# Interface mutations in a minibinder against ribosomal protein uL6

The target is uL6, a protein of the large ribosomal subunit, from the Patescibacteria group. Its site comprises a helix with both nonpolar and basic side chains, an adjacent strand, and the start of another helix.

Target sequence: MSKIGEKPISIKEGVSLLKEEKSLVVKGPKGDLIIPVPEGIEISFNENTVNVKRLSETKKVKALHGTLARLIANAIKGTTEGFNKTLEVVGTGYRAQMEGNTLVLALGYSHPVRFETPEGVKIEVKENKITVSGTNKEAVGRVADKIKKFRKPDPYKGKGIRYLGEKLRLKPGKAAGKTGAAAGGK

Starting design, a 63-residue minibinder with two helices: HSHAERLAELLEQAEMDQLQVEMLEEYARDSPGGMKDFFRSFLREARVRARADRAERERALAQ

The two are predicted to dock like this:
Amino acid sequence: MSKIGEKPISIKEGVSLLKEEKSLVVKGPKGDLIIPVPEGIEISFNENTVNVKRLSETKKVKALHGTLARLIANAIKGTTEGFNKTLEVVGTGYRAQMEGNTLVLALGYSHPVRFETPEGVKIEVKENKITVSGTNKEAVGRVADKIKKFRKPDPYKGKGIRYLGEKLRLKPGKAAGKTGAAAGGK
Amino acid sequence: HSHAERLAELLEQAEMDQLQVEMLEEYARDSPGGMKDFFRSFLREARVRARADRAERERALAQ
């Protein structure tokens, strides 16, 4: 048996794979993904692994096979471990909550910021933490960045939205007596 | 002969890269919301790889 391109992919705990006529359904605790399976490629299951086998050696099938194998491996990871970013809302009077599928942020503006959850991600709020999760790392990152941009941390007290564990370089407290001298030195 | 064989290999590699990009473009186009972003994340990597391999072929042609 040839080993070329037939690297087994481990099926993680909690993941179910179902082969349909033209697709592979990957179901896991973090969500489901459906991956189209092109012609010329066979999917087989062996205990706790899935194998992606080429039925021909044409250039097209070789290209599809490599890409499909990577898609399946990442779908298994995405539906089990998932990808997430956790943000913190910091500041007196600043708060976050979910109203249905809409993230509502009180950030010191005259009106609350409302952000409807995009498709492909899930937004959860617990206390002062906002968790964006999903099966796609880049989508999670983009949504988390967009939420953070609603109120970037101020440089003195760090009030605003930051990534959990983000190291902030805060400036020293207000030095009103120094500003004239420094600017006057200017 | 070995230079010509290397150029042929680089051309084939570039063609394989383009096929992978086209596959992912199709999957992203034809899939609903969250699945689009899944395929787009792979599409970005595939495009970077295709660009790098094209650049390598161009350097080899210049030799």
């Amino acid at each position: 048996m040839s080993k070329i391109g037939e690297k087994p992919i481990s099926i993680k705990e909690g993941v179910s794979l179902l082969k349909e006529e033209k697709s592979l359904v990957v179901k896991g605790p973090k969500g489901d993904l459906i991956i189209p399976v092109p012609e010329g490629i066979e999917i087989s299951f062996n205990e706790n692994t899935v194998n992606v086998k080429r039925l021909s050696e044409t250039k097209k099938v070789k290209a599809l096979h490599g890409t499909l194998a990577r898609l399946i491996a990442n779908a298994i990871k995405g539906t089990t471990e998932g990808f997430n970013k956790t943000l913190e809302v910091v500041g007196t009077g600043y708060r976050a909550q979910m109203e249905g599928n809409t993230l509502v942020l009180a950030l010191g503006y005259s009106h609350p910021v409302r952000f409807e959850t995009p498709e492909g991600v899930k937004i959860e709020v617990k206390e002062n933490k906002i968790t964006v999760s999903g099966t796609n790392k880049e989508a999670v990152g983009r949504v988390a960045d967009k939420i953070k941009k609603f109120r970037k941390p101020d440089p003195y007290k760090g009030k605003g939205i930051r990534y959990l564990g983000e190291k902030l370089r805060l400036k020293p407290g207000k030095a009103a007596g120094k500003t004239g001298a420094a600017a006057g030195g200017k | 002969h070995s230079h010509a064989e290397r150029l042929a290999e680089l051309l084939e590699q570039a063609e394989m890269d383009q096929l992978q990009v086209e596959m992912l473009e199709e999957y992203a186009r034809d899939s609903p919301g969250g699945m689009k972003d899944f395929f787009r994340s792979f599409l970005r990597e595939a495009r970077v790889r295709a660009r790098a391999d094209r650049a390598e072929r161009e350097r080899a042609l210049a030799q």

All structures and outcomes described here are computed, and none has been measured.

In the starting model, binder helix 1 follows the target helix from K59 to L71. Binder helix 2 covers target L33, I34, P36 and L71 and reaches target N136 and E138. Mutations always refer to the binder, and each design is made from, and compared with, the best design so far.

## The face along the target helix

Q20→H + D37→L alters both binder helices. Q20 rests against target A63 and hydrogen-bonds to its backbone, while D37 touches target N136. The pair is predicted to be damaging, and the starting design stays. No reliable binding geometry emerges. Histidine may fail to reproduce the glutamine's hydrogen bond, or leucine may suit its polar surroundings poorly, but the effects cannot be separated.

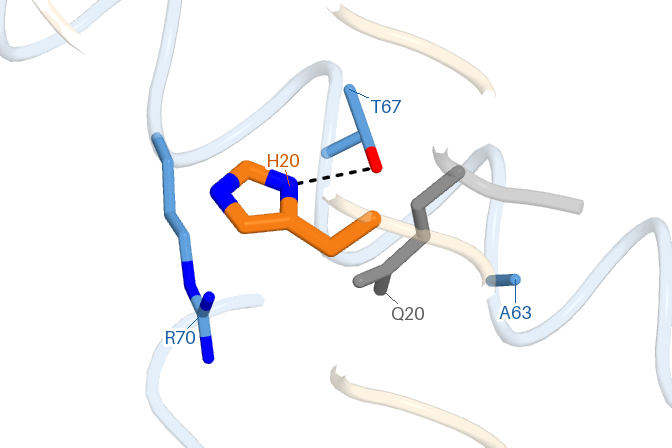
Binder Q20→H beside target A63, T67 and R70, with the old side chain gray, the new one orange and target residues blue. Throughout, dashed lines are the polar contacts of just the one model drawn; the text follows the consensus of the predictions, so the two can differ.

M23→I changes a helix 1 residue that lies against target L64 and T67. This mutation is predicted to be advantageous and is carried forward. I23 keeps the L64 contact and meets target K60 and A63 in place of T67. The branched, less flexible side chain probably fits this stretch of helix more snugly.

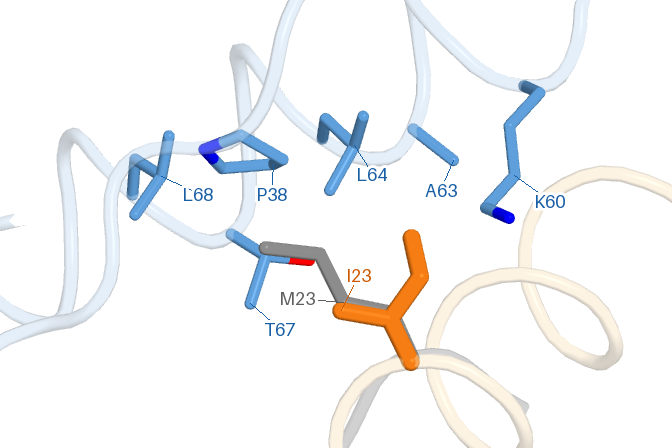
Binder M23→I with target K60, A63, L64 and T67.

## The nonpolar patch and its borders

In E26→R + F39→L, the original glutamate has no persistent target partner, whereas the phenylalanine sits against target P36 and L71. The prediction is that this combination is strongly damaging, and it is dropped. The binder cannot be placed with confidence. Leucine may fill the space between strand and helix less well than a ring, although the charge reversal could also contribute.

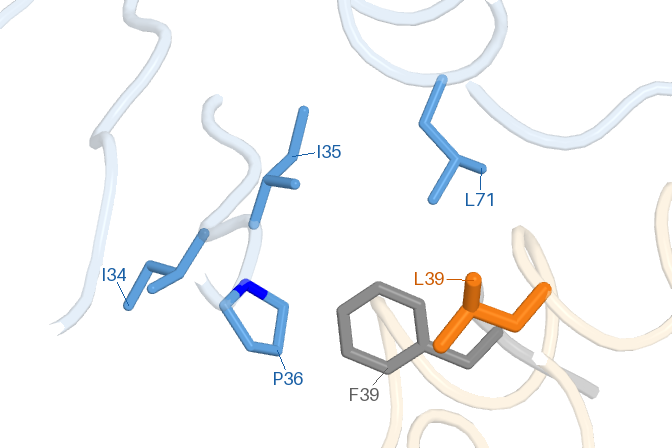
Binder F39→L with target I34, I35, P36 and L71.

M35→I + S41→N modifies helix 2, where M35 covers target L33 and I34 and S41 touches target E138. The change is predicted to be severely damaging, so neither mutation is kept. The modelled complex is too uncertain to assign contacts. Isoleucine may lack the reach to cover the strand, or asparagine may crowd target E138.

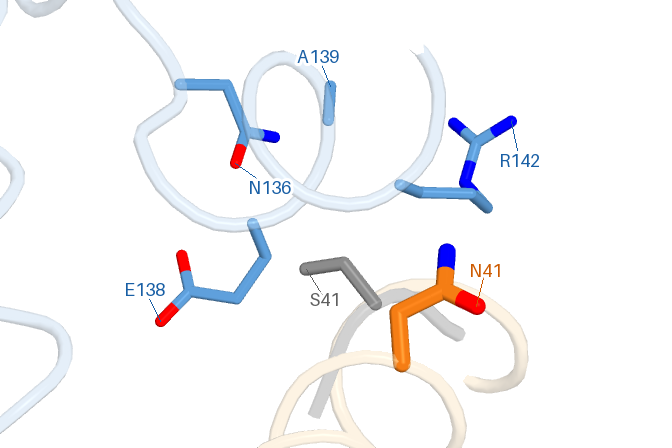
Binder S41→N with target N136, E138, A139 and R142.

E26→Q removes a charge from a helix 1 position with no lasting target contact. It is predicted to be tolerated, with no clear gain, and E26 stays. Q26 likewise finds no steady partner. The negative charge therefore seems dispensable, which casts suspicion on F39→L in the earlier pair without showing that arginine at position 26 is harmless.

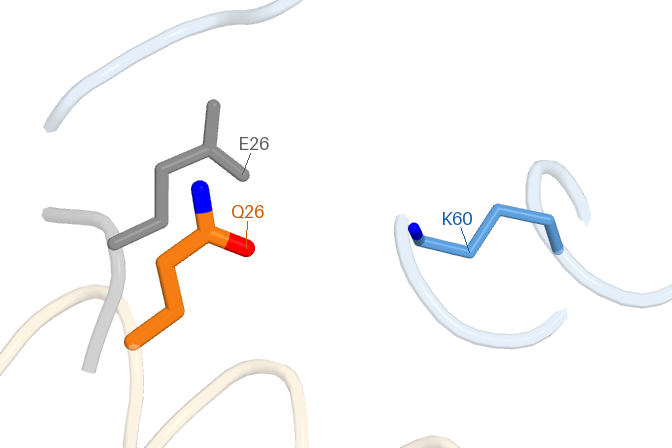
Binder E26→Q with target K60.

F39→Y adds a hydroxyl to the ring that contacts target P36 and L71. The addition is predicted to be damaging, and phenylalanine is retained. Y39 preserves those contacts and hydrogen-bonds to the backbone of target I34. Elsewhere, binder E45 gains a salt bridge to target K137, and binder I23 loses target K60. These contacts do not readily explain the result, though burying a hydroxyl may cost more than its hydrogen bond returns.

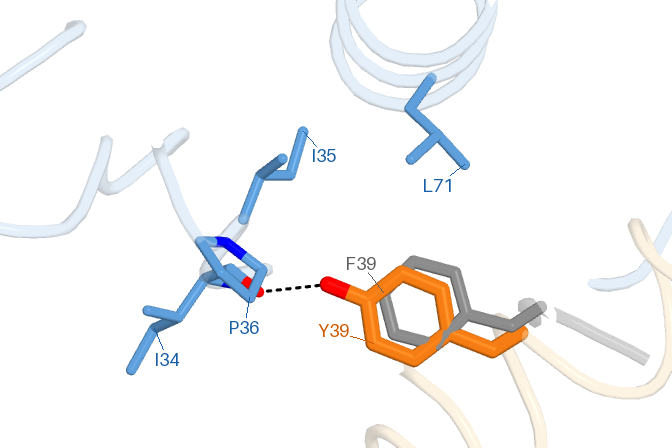
Binder F39→Y with target I34, I35, P36 and L71.

## Contacts across both binder helices

M16→W + R44→N replaces a methionine lying on target K62 and A63, along with an arginine that forms a salt bridge to target E138 near the like charge of target R142. Together they are predicted to be highly damaging, and both are discarded. No dependable arrangement of the complex is obtained. Tryptophan may be too bulky beside the target helix, but a contribution from asparagine, a poor helix former, cannot be excluded.

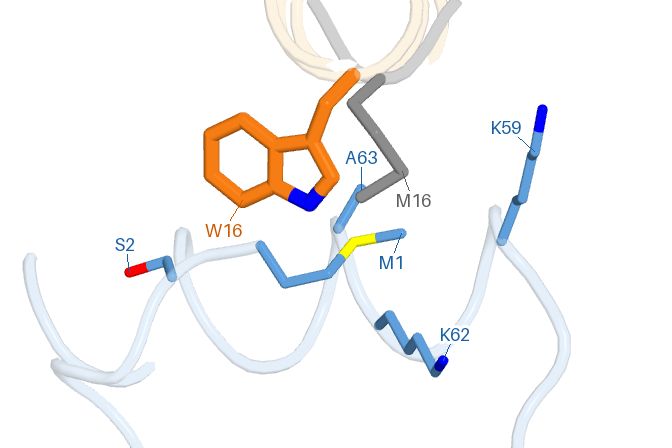
Binder M16→W with target M1, K59, K62 and A63.

P32→K + F42→A changes a loop proline with no steady target contact and a helix 2 ring that rests on target R70, L71 and N74. The pair is predicted to be strongly advantageous and joins M23→I in the best design so far. K32 only grazes target E119, as A42 does target L71. Binder E45 gains a hydrogen bond to target N74, and binder R49 settles against target R70. Meanwhile, binder Y27 loses its hydrogen bond to the target P36 backbone, and binder S41 leaves target E138. Removing the ring may let helix 2 seat better, and replacing proline may relax the loop, but neither mutation can be credited alone.

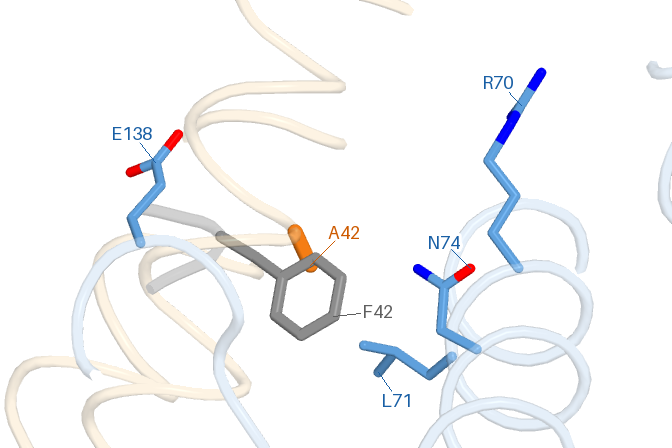
Binder F42→A with target R70, L71, N74 and E138.

M16→I alters the methionine that contacts target K62 and A63. Predicted to be advantageous, it is also carried forward. I16 touches the same residues, while binder E12 gains a salt bridge to target K62, binder Q13 meets target M1, and binder Q20 regains the hydrogen bond to the target A63 backbone seen at the start. A compact side chain plausibly lets helix 1 sit closer, consistent with the poor result for the tryptophan-containing pair.

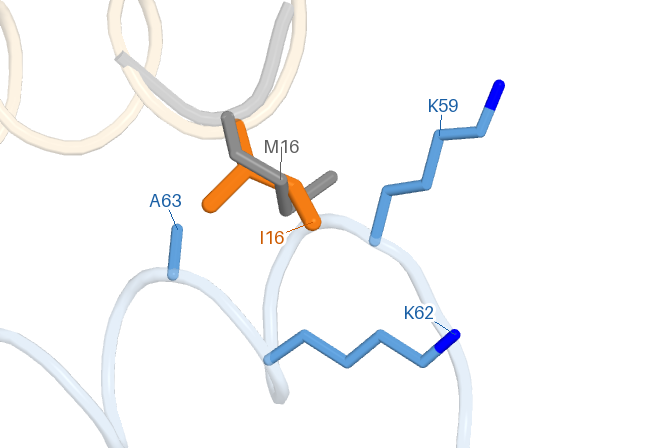
Binder M16→I with target K59, K62 and A63.

Q20→Y + F38→E replaces the glutamine bonded to the target A63 backbone and a ring nestled among target L33, L71, N74 and A75. A severely damaging effect is predicted, and the design is set aside. Its position on the target is uncertain. Glutamate would bring a charge into a largely nonpolar pocket, and tyrosine is unlikely to match the glutamine's bonding geometry, so either could be responsible.

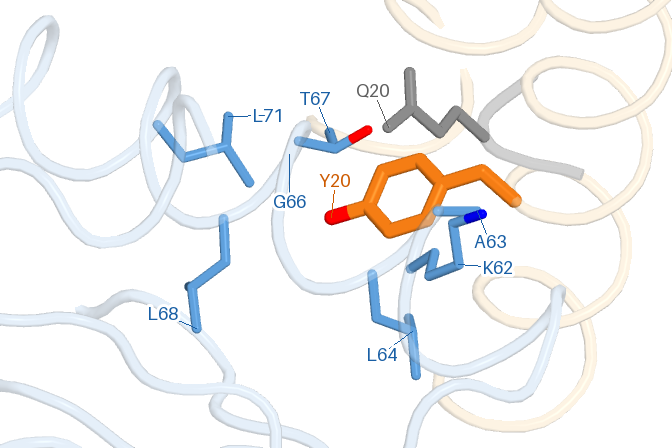
Binder Q20→Y with target A63, G66, T67 and L71.

F39→G removes the side chain that spans target P36 and L71. This is predicted to be strongly damaging, and F39 stays. G39 makes no stable target contact, and binder Y27 loses target L71 while gaining a hydrogen bond to the target I34 backbone. Glycine probably leaves a cavity and may loosen helix 2. Taken with the leucine and tyrosine designs, this suggests a preference for a large, wholly nonpolar ring.

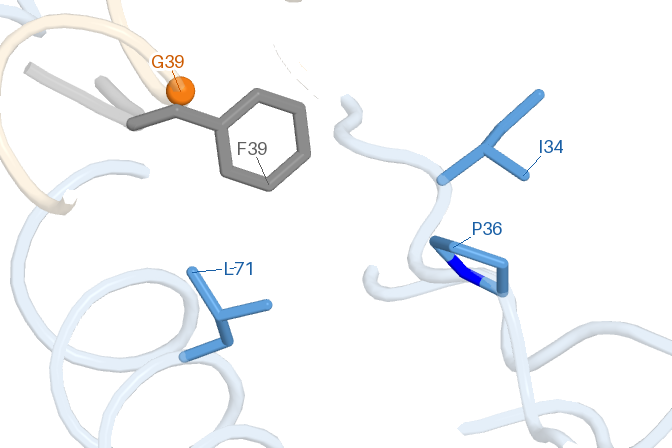
Binder F39→G with target I34, P36 and L71.

## The rim and the connecting loop

E9→A shortens a helix 1 residue that only brushes target M1. The mutation is predicted to be neutral and is not adopted. A9 has no regular partner, binder Q13 loses target M1, and binder I23 picks up target K60. Contacts at the target's N-terminus appear to contribute little here.

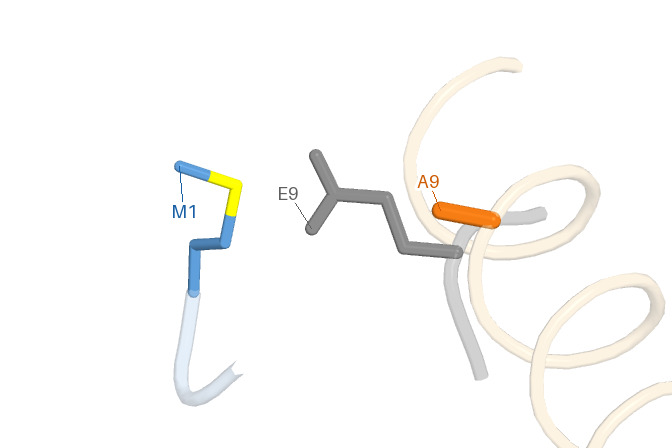
Binder E9→A with target M1.

G33→K adds a long, charged side chain where the binder loop lightly touches target E119. The prediction is essentially unchanged, so glycine remains. K33 forms no lasting contact despite the nearby acid, probably because it stays exposed to solvent.

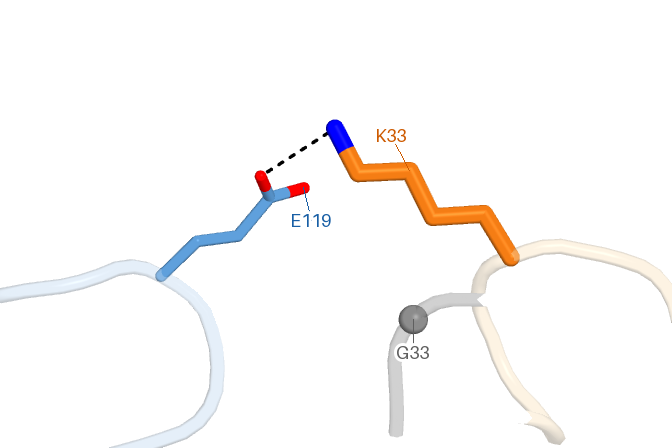
Binder G33→K with target E119.

R44→L replaces the arginine that pairs with target E138. Leucine is predicted to be tolerated, but brings no advantage and is not kept. L44 makes only marginal contact with target E138. The salt bridge thus seems dispensable in this design, which points tentatively to tryptophan as the problem in M16→W + R44→N.

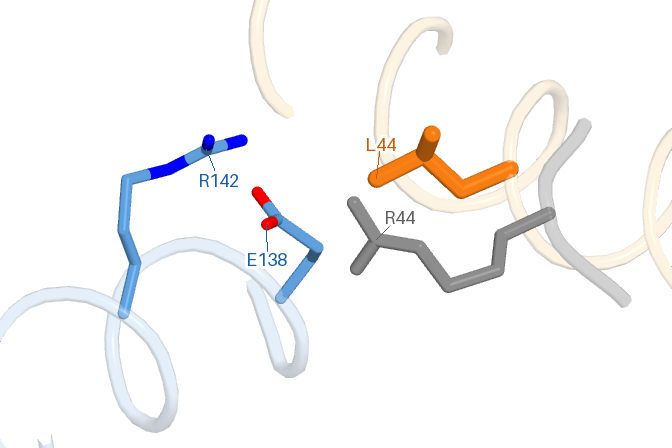
Binder R44→L with target E138 and R142.

Y27→F + G33→P removes the hydroxyl from a ring lying on target P36 and L71 and stiffens the loop where it skims target E119. The pair is predicted to be tolerated, leaving the best design so far unchanged. F27 keeps the ring's contacts and adds target P38, while P33 has no consistent partner. Binder S41 returns to target E138, and binder Q13 loses target M1. The ring at position 27 probably matters more than its hydroxyl.

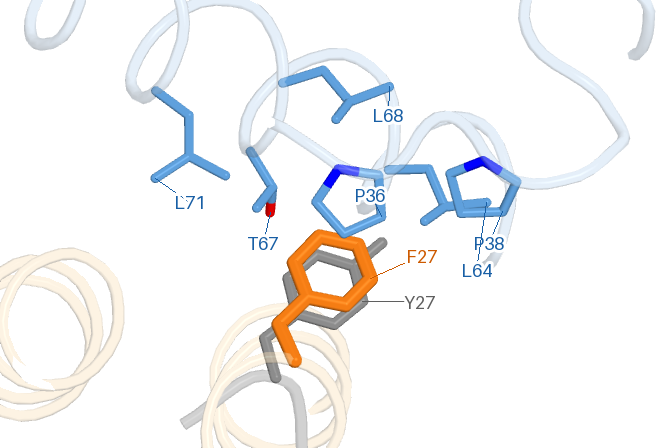
Binder Y27→F with target P36, P38 and L71.

## The whole interface

The best design overall carries M16→I + M23→I + P32→K + F42→A. Its interface is modelled with confidence, and the combined mutations are predicted to be strongly advantageous relative to the start.

Final sequence: HSHAERLAELLEQAEIDQLQVEILEEYARDSKGGMKDFFRSALREARVRARADRAERERALAQ

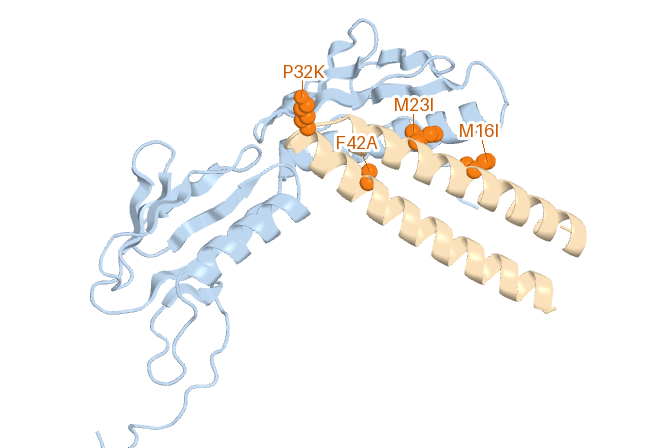
The final complex, with the target pale blue, the binder pale orange and the side chains that differ from the start as orange spheres.

The predictions favor a nonpolar core in which binder Y27, M35, F38 and F39 cover target L33, I34, P36 and L71. The evidence is firmest for phenylalanine at position 39, since the others change only in pairs. Along target K62 to L64, compact, branched isoleucines are preferred to methionines at binder positions 16 and 23, flanking a glutamine at 20 that bonds to the target backbone. Alanine at binder position 42 together with lysine at 32 is also favored, while positions 9, 26, 33 and 44 accept some variation without predicted benefit.

The predictions disfavor removing the ring at binder position 39 or adding a hydroxyl to it. Less certainly, because the evidence comes from paired mutations, they also argue against a bulky residue at 16, an aromatic one at 20, a shorter, branched one at 35 and a charge at 38.